# Mutating a minibinder against ClpS

The target is the ATP-dependent Clp protease adapter protein ClpS from Campylobacter jejuni subsp. jejuni serotype O:23/36.

Target sequence: MPKTQTLEQTKLSEPKMYKVILLNDDVTTMDFVIEILMNIFHQNLEKASQTMLEIHHNGSGICGIYTQEIALSKQKKVIDAAKLANFPLQAKVEEE

Starting binder sequence: QLNLYNMPLGAFKYDELSPEEQEEARRQAFEMAEMVLERRRLRRALFGPEYADVEAFFAALDQ

Every structure and effect described here comes from computer prediction rather than measurement.

## The binder's helices and the loop beside target His57

Binder Glu55, in the second helix, touches target Ala81 and lies near the like charge of Asp80. If Glu55Phe were made, would predicted binding suffer?

No, it would improve, and this candidate becomes the template for further mutations. Phe55 nestles among target Phe32, Glu35, Ile36, Asn39, Ile40 and Ala81, although binder Arg40 loses its hydrogen bond to target Asn39. The gain probably comes from covering a largely hydrophobic patch while removing a charge repulsion.

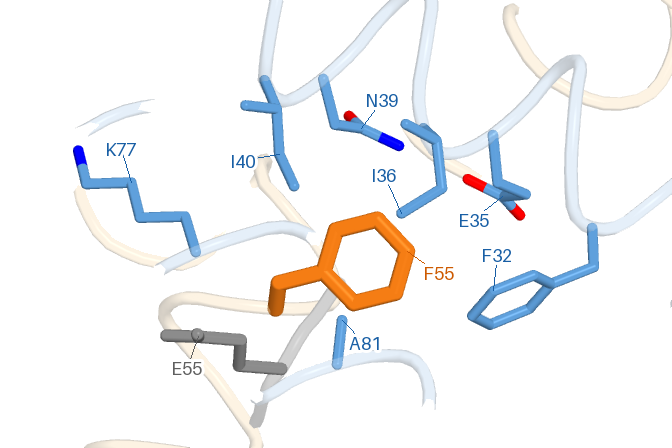
Glu55Phe, with the old side chain gray, the new one orange, and target residues including Phe32, Ile36, Ile40 and Ala81 blue. Dashes in these pictures mark polar contacts in a single prediction; the text counts only contacts that most of the models share.

In the binder's first helix, Phe30 rests against target Leu45 and Glu46. Does Phe30Arg undermine what the template already does well?

No, it is predicted to keep pace, so the template stands. Arg30 still touches target Leu45 and forms a salt bridge with Glu46, which may simply offset the loss of the ring.

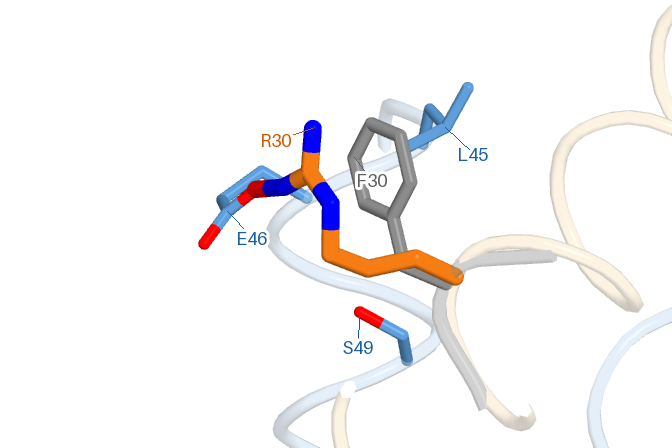
Phe30Arg beside target Leu45, Glu46 and Ser49.

Binder Tyr14, in the loop, lies against target His56 and His57. Does Tyr14Phe reduce predicted binding?

No, it holds, and Tyr14 stays. Phenylalanine touches both histidines too, suggesting that the hydroxyl adds little.

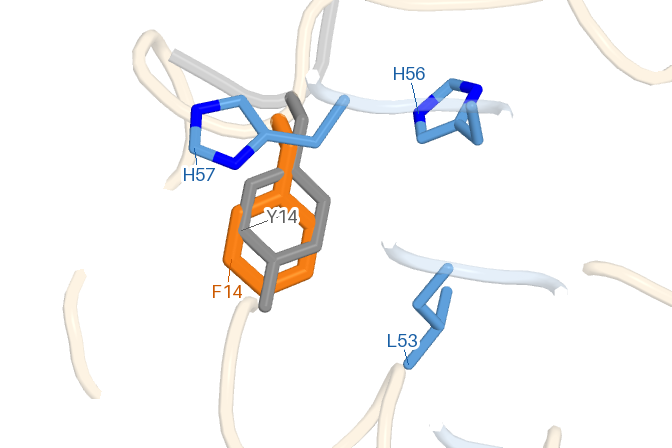
Tyr14Phe with target Leu53, His56 and His57.

Met32, in the binder's first helix, contacts target Met30 and Ile34. True or false: the Met32Ile candidate would outperform the template?

False, the two tie in predicted binding, and Met32 remains. Ile32 keeps target Ile34 and trades Met30 for Asp31, while binder Arg39 loses its salt bridge to that aspartate. Either hydrophobic side chain seems adequate.

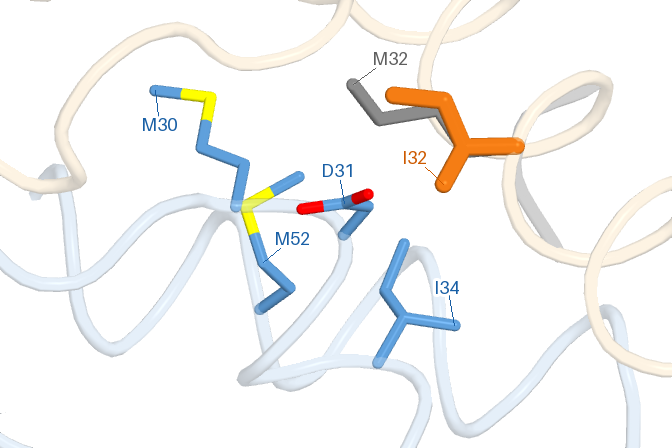
Met32Ile among target Met30, Asp31, Ile34 and Met52.

Does Tyr14Lys, which removes the loop ring lying against target His56 and His57, favor or disfavor binding?

It is predicted to do neither and is set aside. Lys14 finds no lasting contact, and binder Phe12 and Asp15 lose hydrogen bonds to the histidines. New contacts may compensate, including binder Leu9 with target His56 and binder Lys13 with target His57.

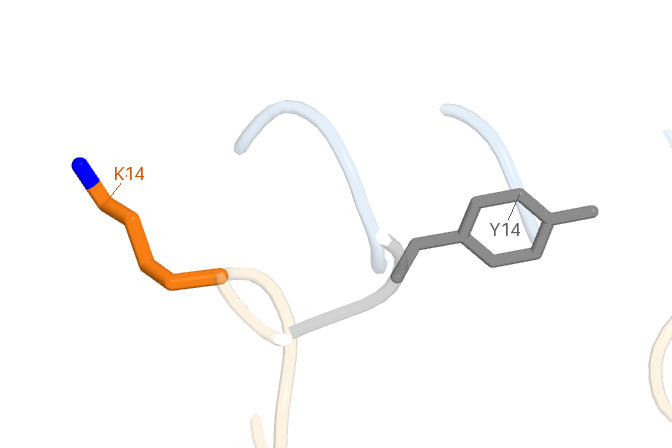
Tyr14Lys, with the old binder laid onto the new pose and no target residue near enough to draw.

Binder Ala25, in the first helix, only grazes target Leu53. Should I expect Ala25Val to leave binding intact, or change it?

Expect a slight change for the better, and Val25 joins Phe55 in the template. Valine makes fuller contact with target Leu53, although binder Ala29 parts from target Ser49. The two extra methyl groups plausibly close a small hydrophobic gap.

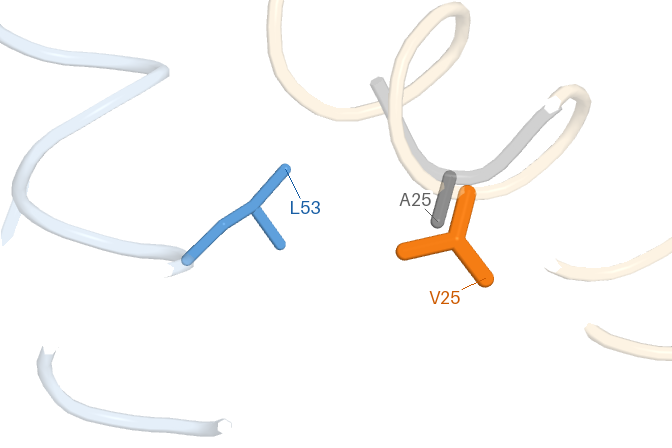
Ala25Val next to target Leu53.

Phe57, in the binder's second helix, has no consistent contact with the target. If Phe57Tyr were made, would predicted binding suffer?

No, it would hold steady, and the template is unchanged. Some nearby contacts shift, but Tyr57 does not engage the target either, so its hydroxyl presumably has little to offer.

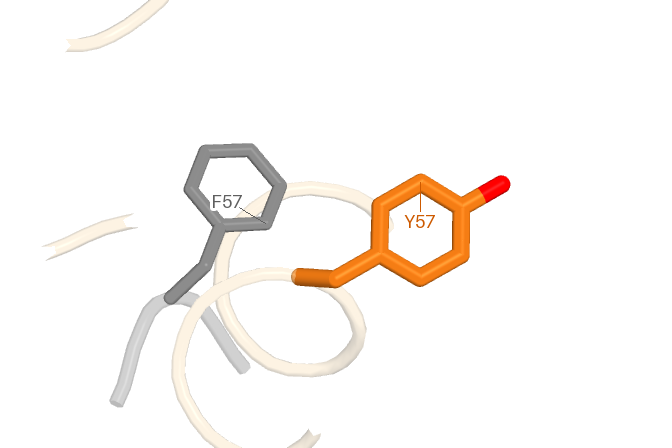
Phe57Tyr, with no target residue close enough to show.

## The binder's loop glycine and first helix

Binder Gly10 makes backbone hydrogen bonds with target Asn24 and Asp25. Does Gly10Tyr undermine the template's hold on the target?

Yes, predicted binding weakens, so glycine stays. Tyr10 touches target Asn24 and Asp26 and keeps the bond to Asp25, but the bond to Asn24 disappears, and binder Pro8 leaves target Val27. Glycine probably permits a close backbone fit that a bulky residue disturbs.

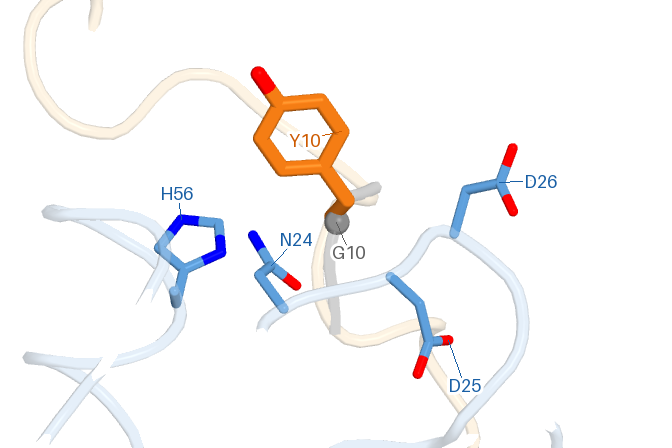
Gly10Tyr with target Asn24, Asp25, Asp26 and His56.

Midway along the first helix, binder Ala33 sits against target Ile34 and Leu45. Does Ala33Val reduce predicted binding?

Yes, sharply, and the candidate is dropped. Val33 reaches target Met38, Ala48 and Ser49 as well, but binder Val25, Phe30 and Glu34 each lose a contact. The branched side chain seems to wedge the helix away from a surface where alanine just fits.

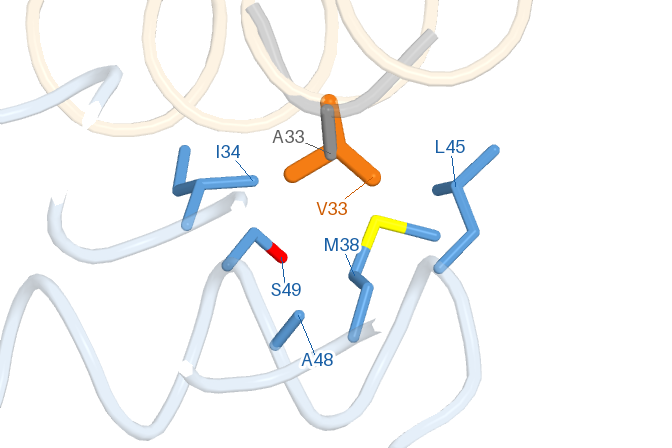
Ala33Val among target Ile34, Met38, Leu45, Ala48 and Ser49.

One turn earlier, binder Ala29 touches target Leu53. True or false: the Ala29Thr candidate would outperform the template?

False, they are predicted to tie, and Ala29 is kept. Thr29 meets target Ser49, Met52 and Leu53, while binder Val25, Phe30 and Leu37 each give up a contact. The gains and losses appear to cancel.

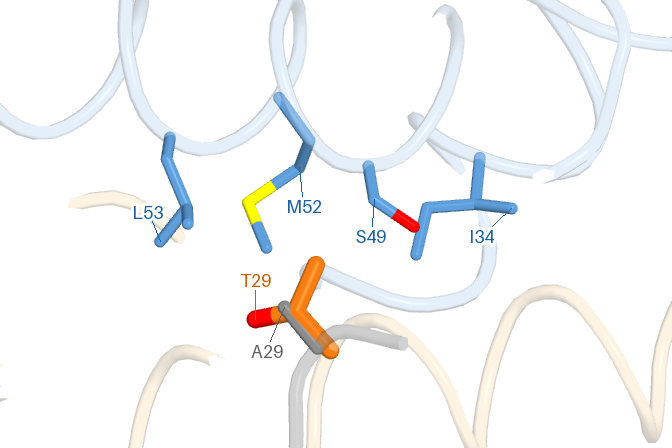
Ala29Thr with target Ile34, Ser49, Met52 and Leu53.

With Val25 in the template, binder Phe30 still leans on target Leu45 and Glu46. Does Phe30Arg favor or disfavor binding here?

It does neither in the prediction, so Phe30 remains. Arg30 touches target Leu45 without bridging to Glu46, and binder Arg43 loses its salt bridge to target Glu35. Another tie suggests that little depends on the ring.

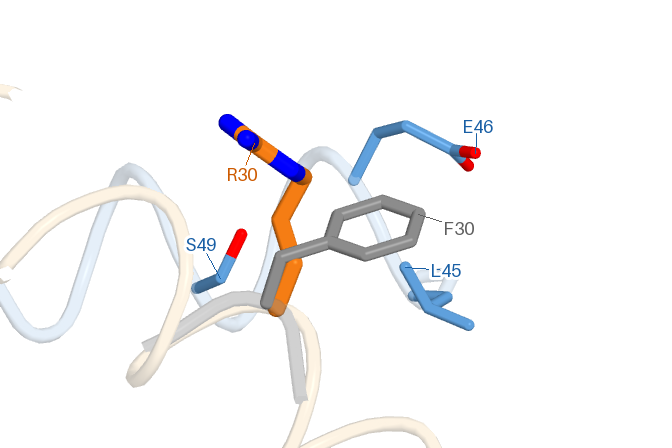
Phe30Arg near target Leu45, Glu46 and Ser49.

Late in the first helix, binder Arg43 forms a salt bridge with target Glu35. Should I expect Arg43Asn to leave binding intact, or change it?

Expect a change for the worse, so Arg43 stays. Asn43 has no stable partner, and binder Arg39 also loses its bridge to target Asp31. Short, neutral asparagine probably lacks the reach and charge that this acidic patch favors.

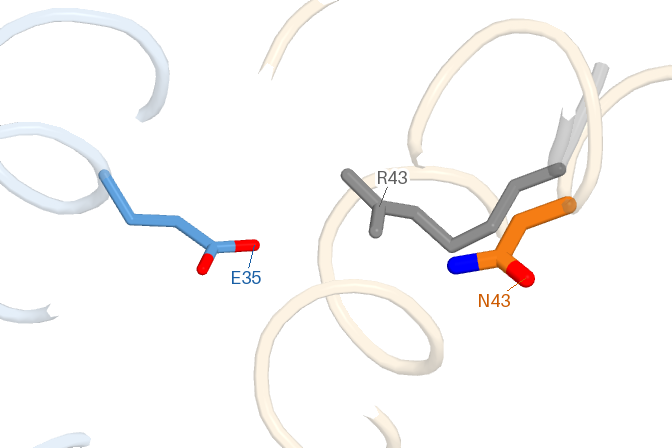
Arg43Asn opposite target Glu35.

## Around target Met30 and Leu45

In the binder's loop, Phe12 contacts target Met30 and His56. If Phe12Tyr were made, would predicted binding suffer?

Yes, it would, and the template keeps Phe12. Tyr12 retains both contacts and adds a backbone hydrogen bond with target His56. However, binder Gly10 loses its bond to target Asn24, and binder Tyr14 and Asp15 each lose a histidine contact. Making room for the hydroxyl may displace the loop.

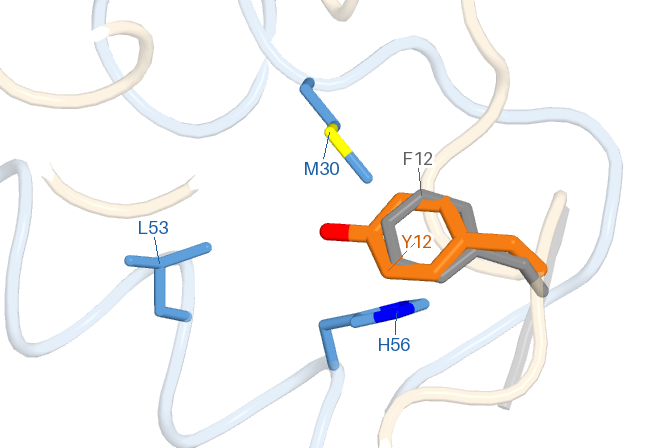
Phe12Tyr with target Met30, Leu53 and His56.

Binder Leu37, in the first helix, lies against target Met38. Does Leu37Glu undermine what the template already does well?

No, it improves predicted binding, and Glu37 enters the template alongside Val25 and Phe55. Glu37 touches target Leu45 instead of Met38 and forms no salt bridge with the target. The contacts do not explain the gain.

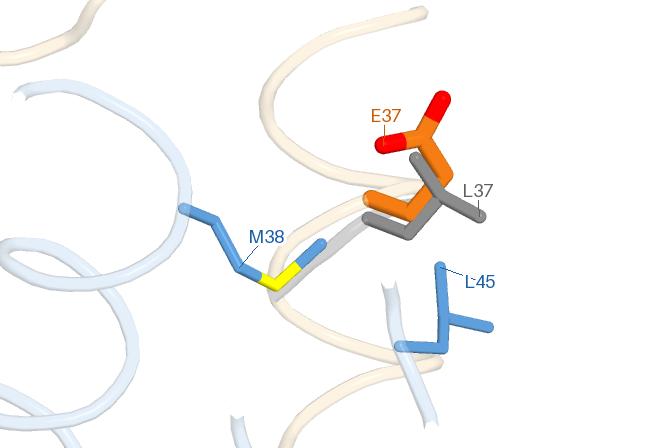
Leu37Glu beside target Met38 and Leu45.

In this template, binder Met32 touches target Met30, Asp31 and Ile34. Does Met32Ile reduce predicted binding?

No, it holds again, and Met32 stays. Ile32 keeps target Asp31 and Ile34, and binder Glu37 reaches target Met38, but binder Arg39 and Arg43 lose their salt bridges. The contacts alone do not account for the tie, which cautions against treating those bridges as indispensable.

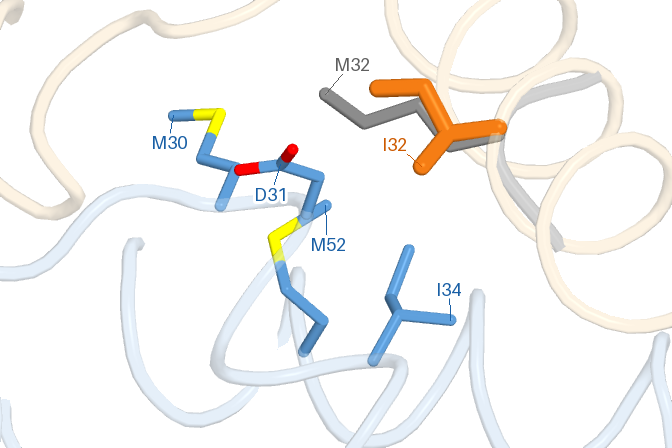
Met32Ile with target Met30, Asp31, Ile34 and Met52.

The backbone of binder Met7, in the loop, hydrogen-bonds to that of target Met30. True or false: the Met7Asn candidate would outperform the template?

False, it is predicted to do far worse and is discarded. The binder can no longer be placed reliably, so its contacts cannot be read. Asparagine might compete for backbone hydrogen bonds and reshape the loop, but that is conjecture.

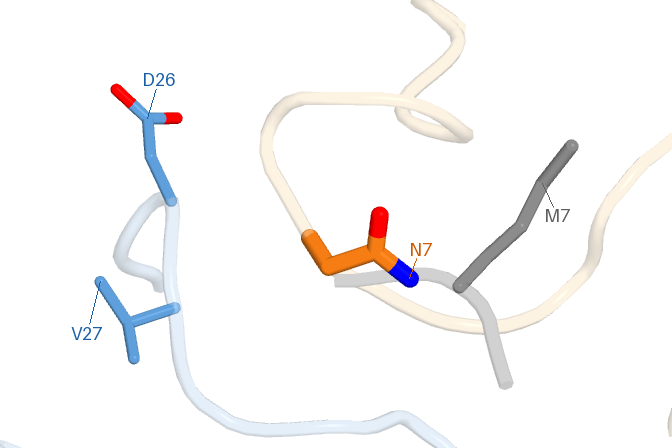
Met7Asn near target Asp26 and Val27, with the old binder laid onto the new pose.

Binder Ala33 now rests on target Leu45. Does Ala33Trp favor or disfavor binding?

It strongly disfavors predicted binding, and alanine stays. No trustworthy arrangement of the complex emerges. Taken with the valine result, this suggests very little room between helix and target at this position.

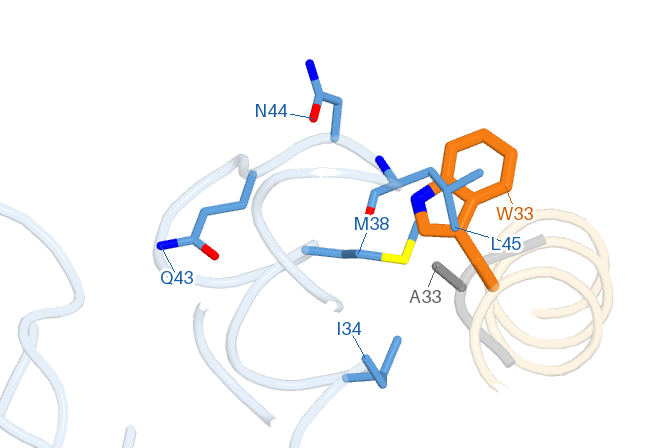
Ala33Trp with target Ile34, Met38, Gln43, Asn44 and Leu45.

With Glu37 in place, binder Phe30 continues to touch target Leu45 and Glu46. Should I expect Phe30Arg to leave binding intact, or change it?

Expect it to stay intact, and the template remains as it is. Arg30 only brushes target Leu45, Glu46 and Ser49, while binder Glu37 shifts from target Leu45 to Met38. Ties with and without a salt bridge suggest that this position contributes little.

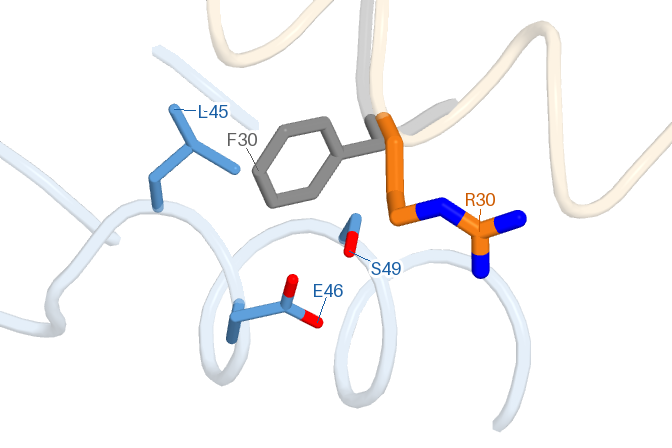
Phe30Arg alongside target Leu45, Glu46 and Ser49.

## The whole interface

The best design is Ala25Val + Leu37Glu + Glu55Phe. It is predicted to bind far better than the starting binder, with moderate confidence in the modelled interface.

Final binder sequence: QLNLYNMPLGAFKYDELSPEEQEEVRRQAFEMAEMVEERRRLRRALFGPEYADVFAFFAALDQ

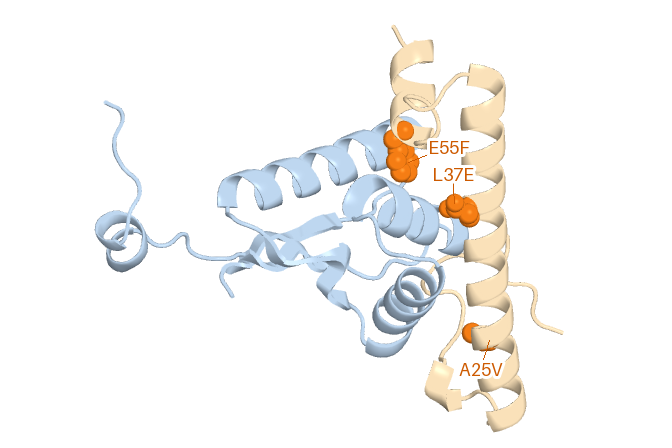
The final complex, with the target pale blue, the binder pale orange and the side chains that differ from the start as orange spheres.

What does this target want from a binder?

The predictions favor a closely fitted loop, where binder Met7, Leu9 and Gly10 make backbone hydrogen bonds and Leu9 lodges against target Val33, Met52 and Ile55. Along the helices, they favor tiny Ala33 against target Leu45, a modest hydrophobic residue at binder position 25 against target Leu53, and phenylalanine at binder position 55 over target Phe32, Ile36 and Ile40. They also prefer long, positive Arg43 opposite target Glu35 and, for unclear reasons, glutamate over leucine at binder position 37.

Binder positions 14, 29, 30, 32 and 57 tolerate the replacements tried, without benefit. The predictions argue against extra bulk at 33, asparagine at 7 or 43, tyrosine at 10 or 12, and a negative charge near target Asp80. A side chain that gains contacts can still lower predicted binding, apparently when its neighbors lose theirs.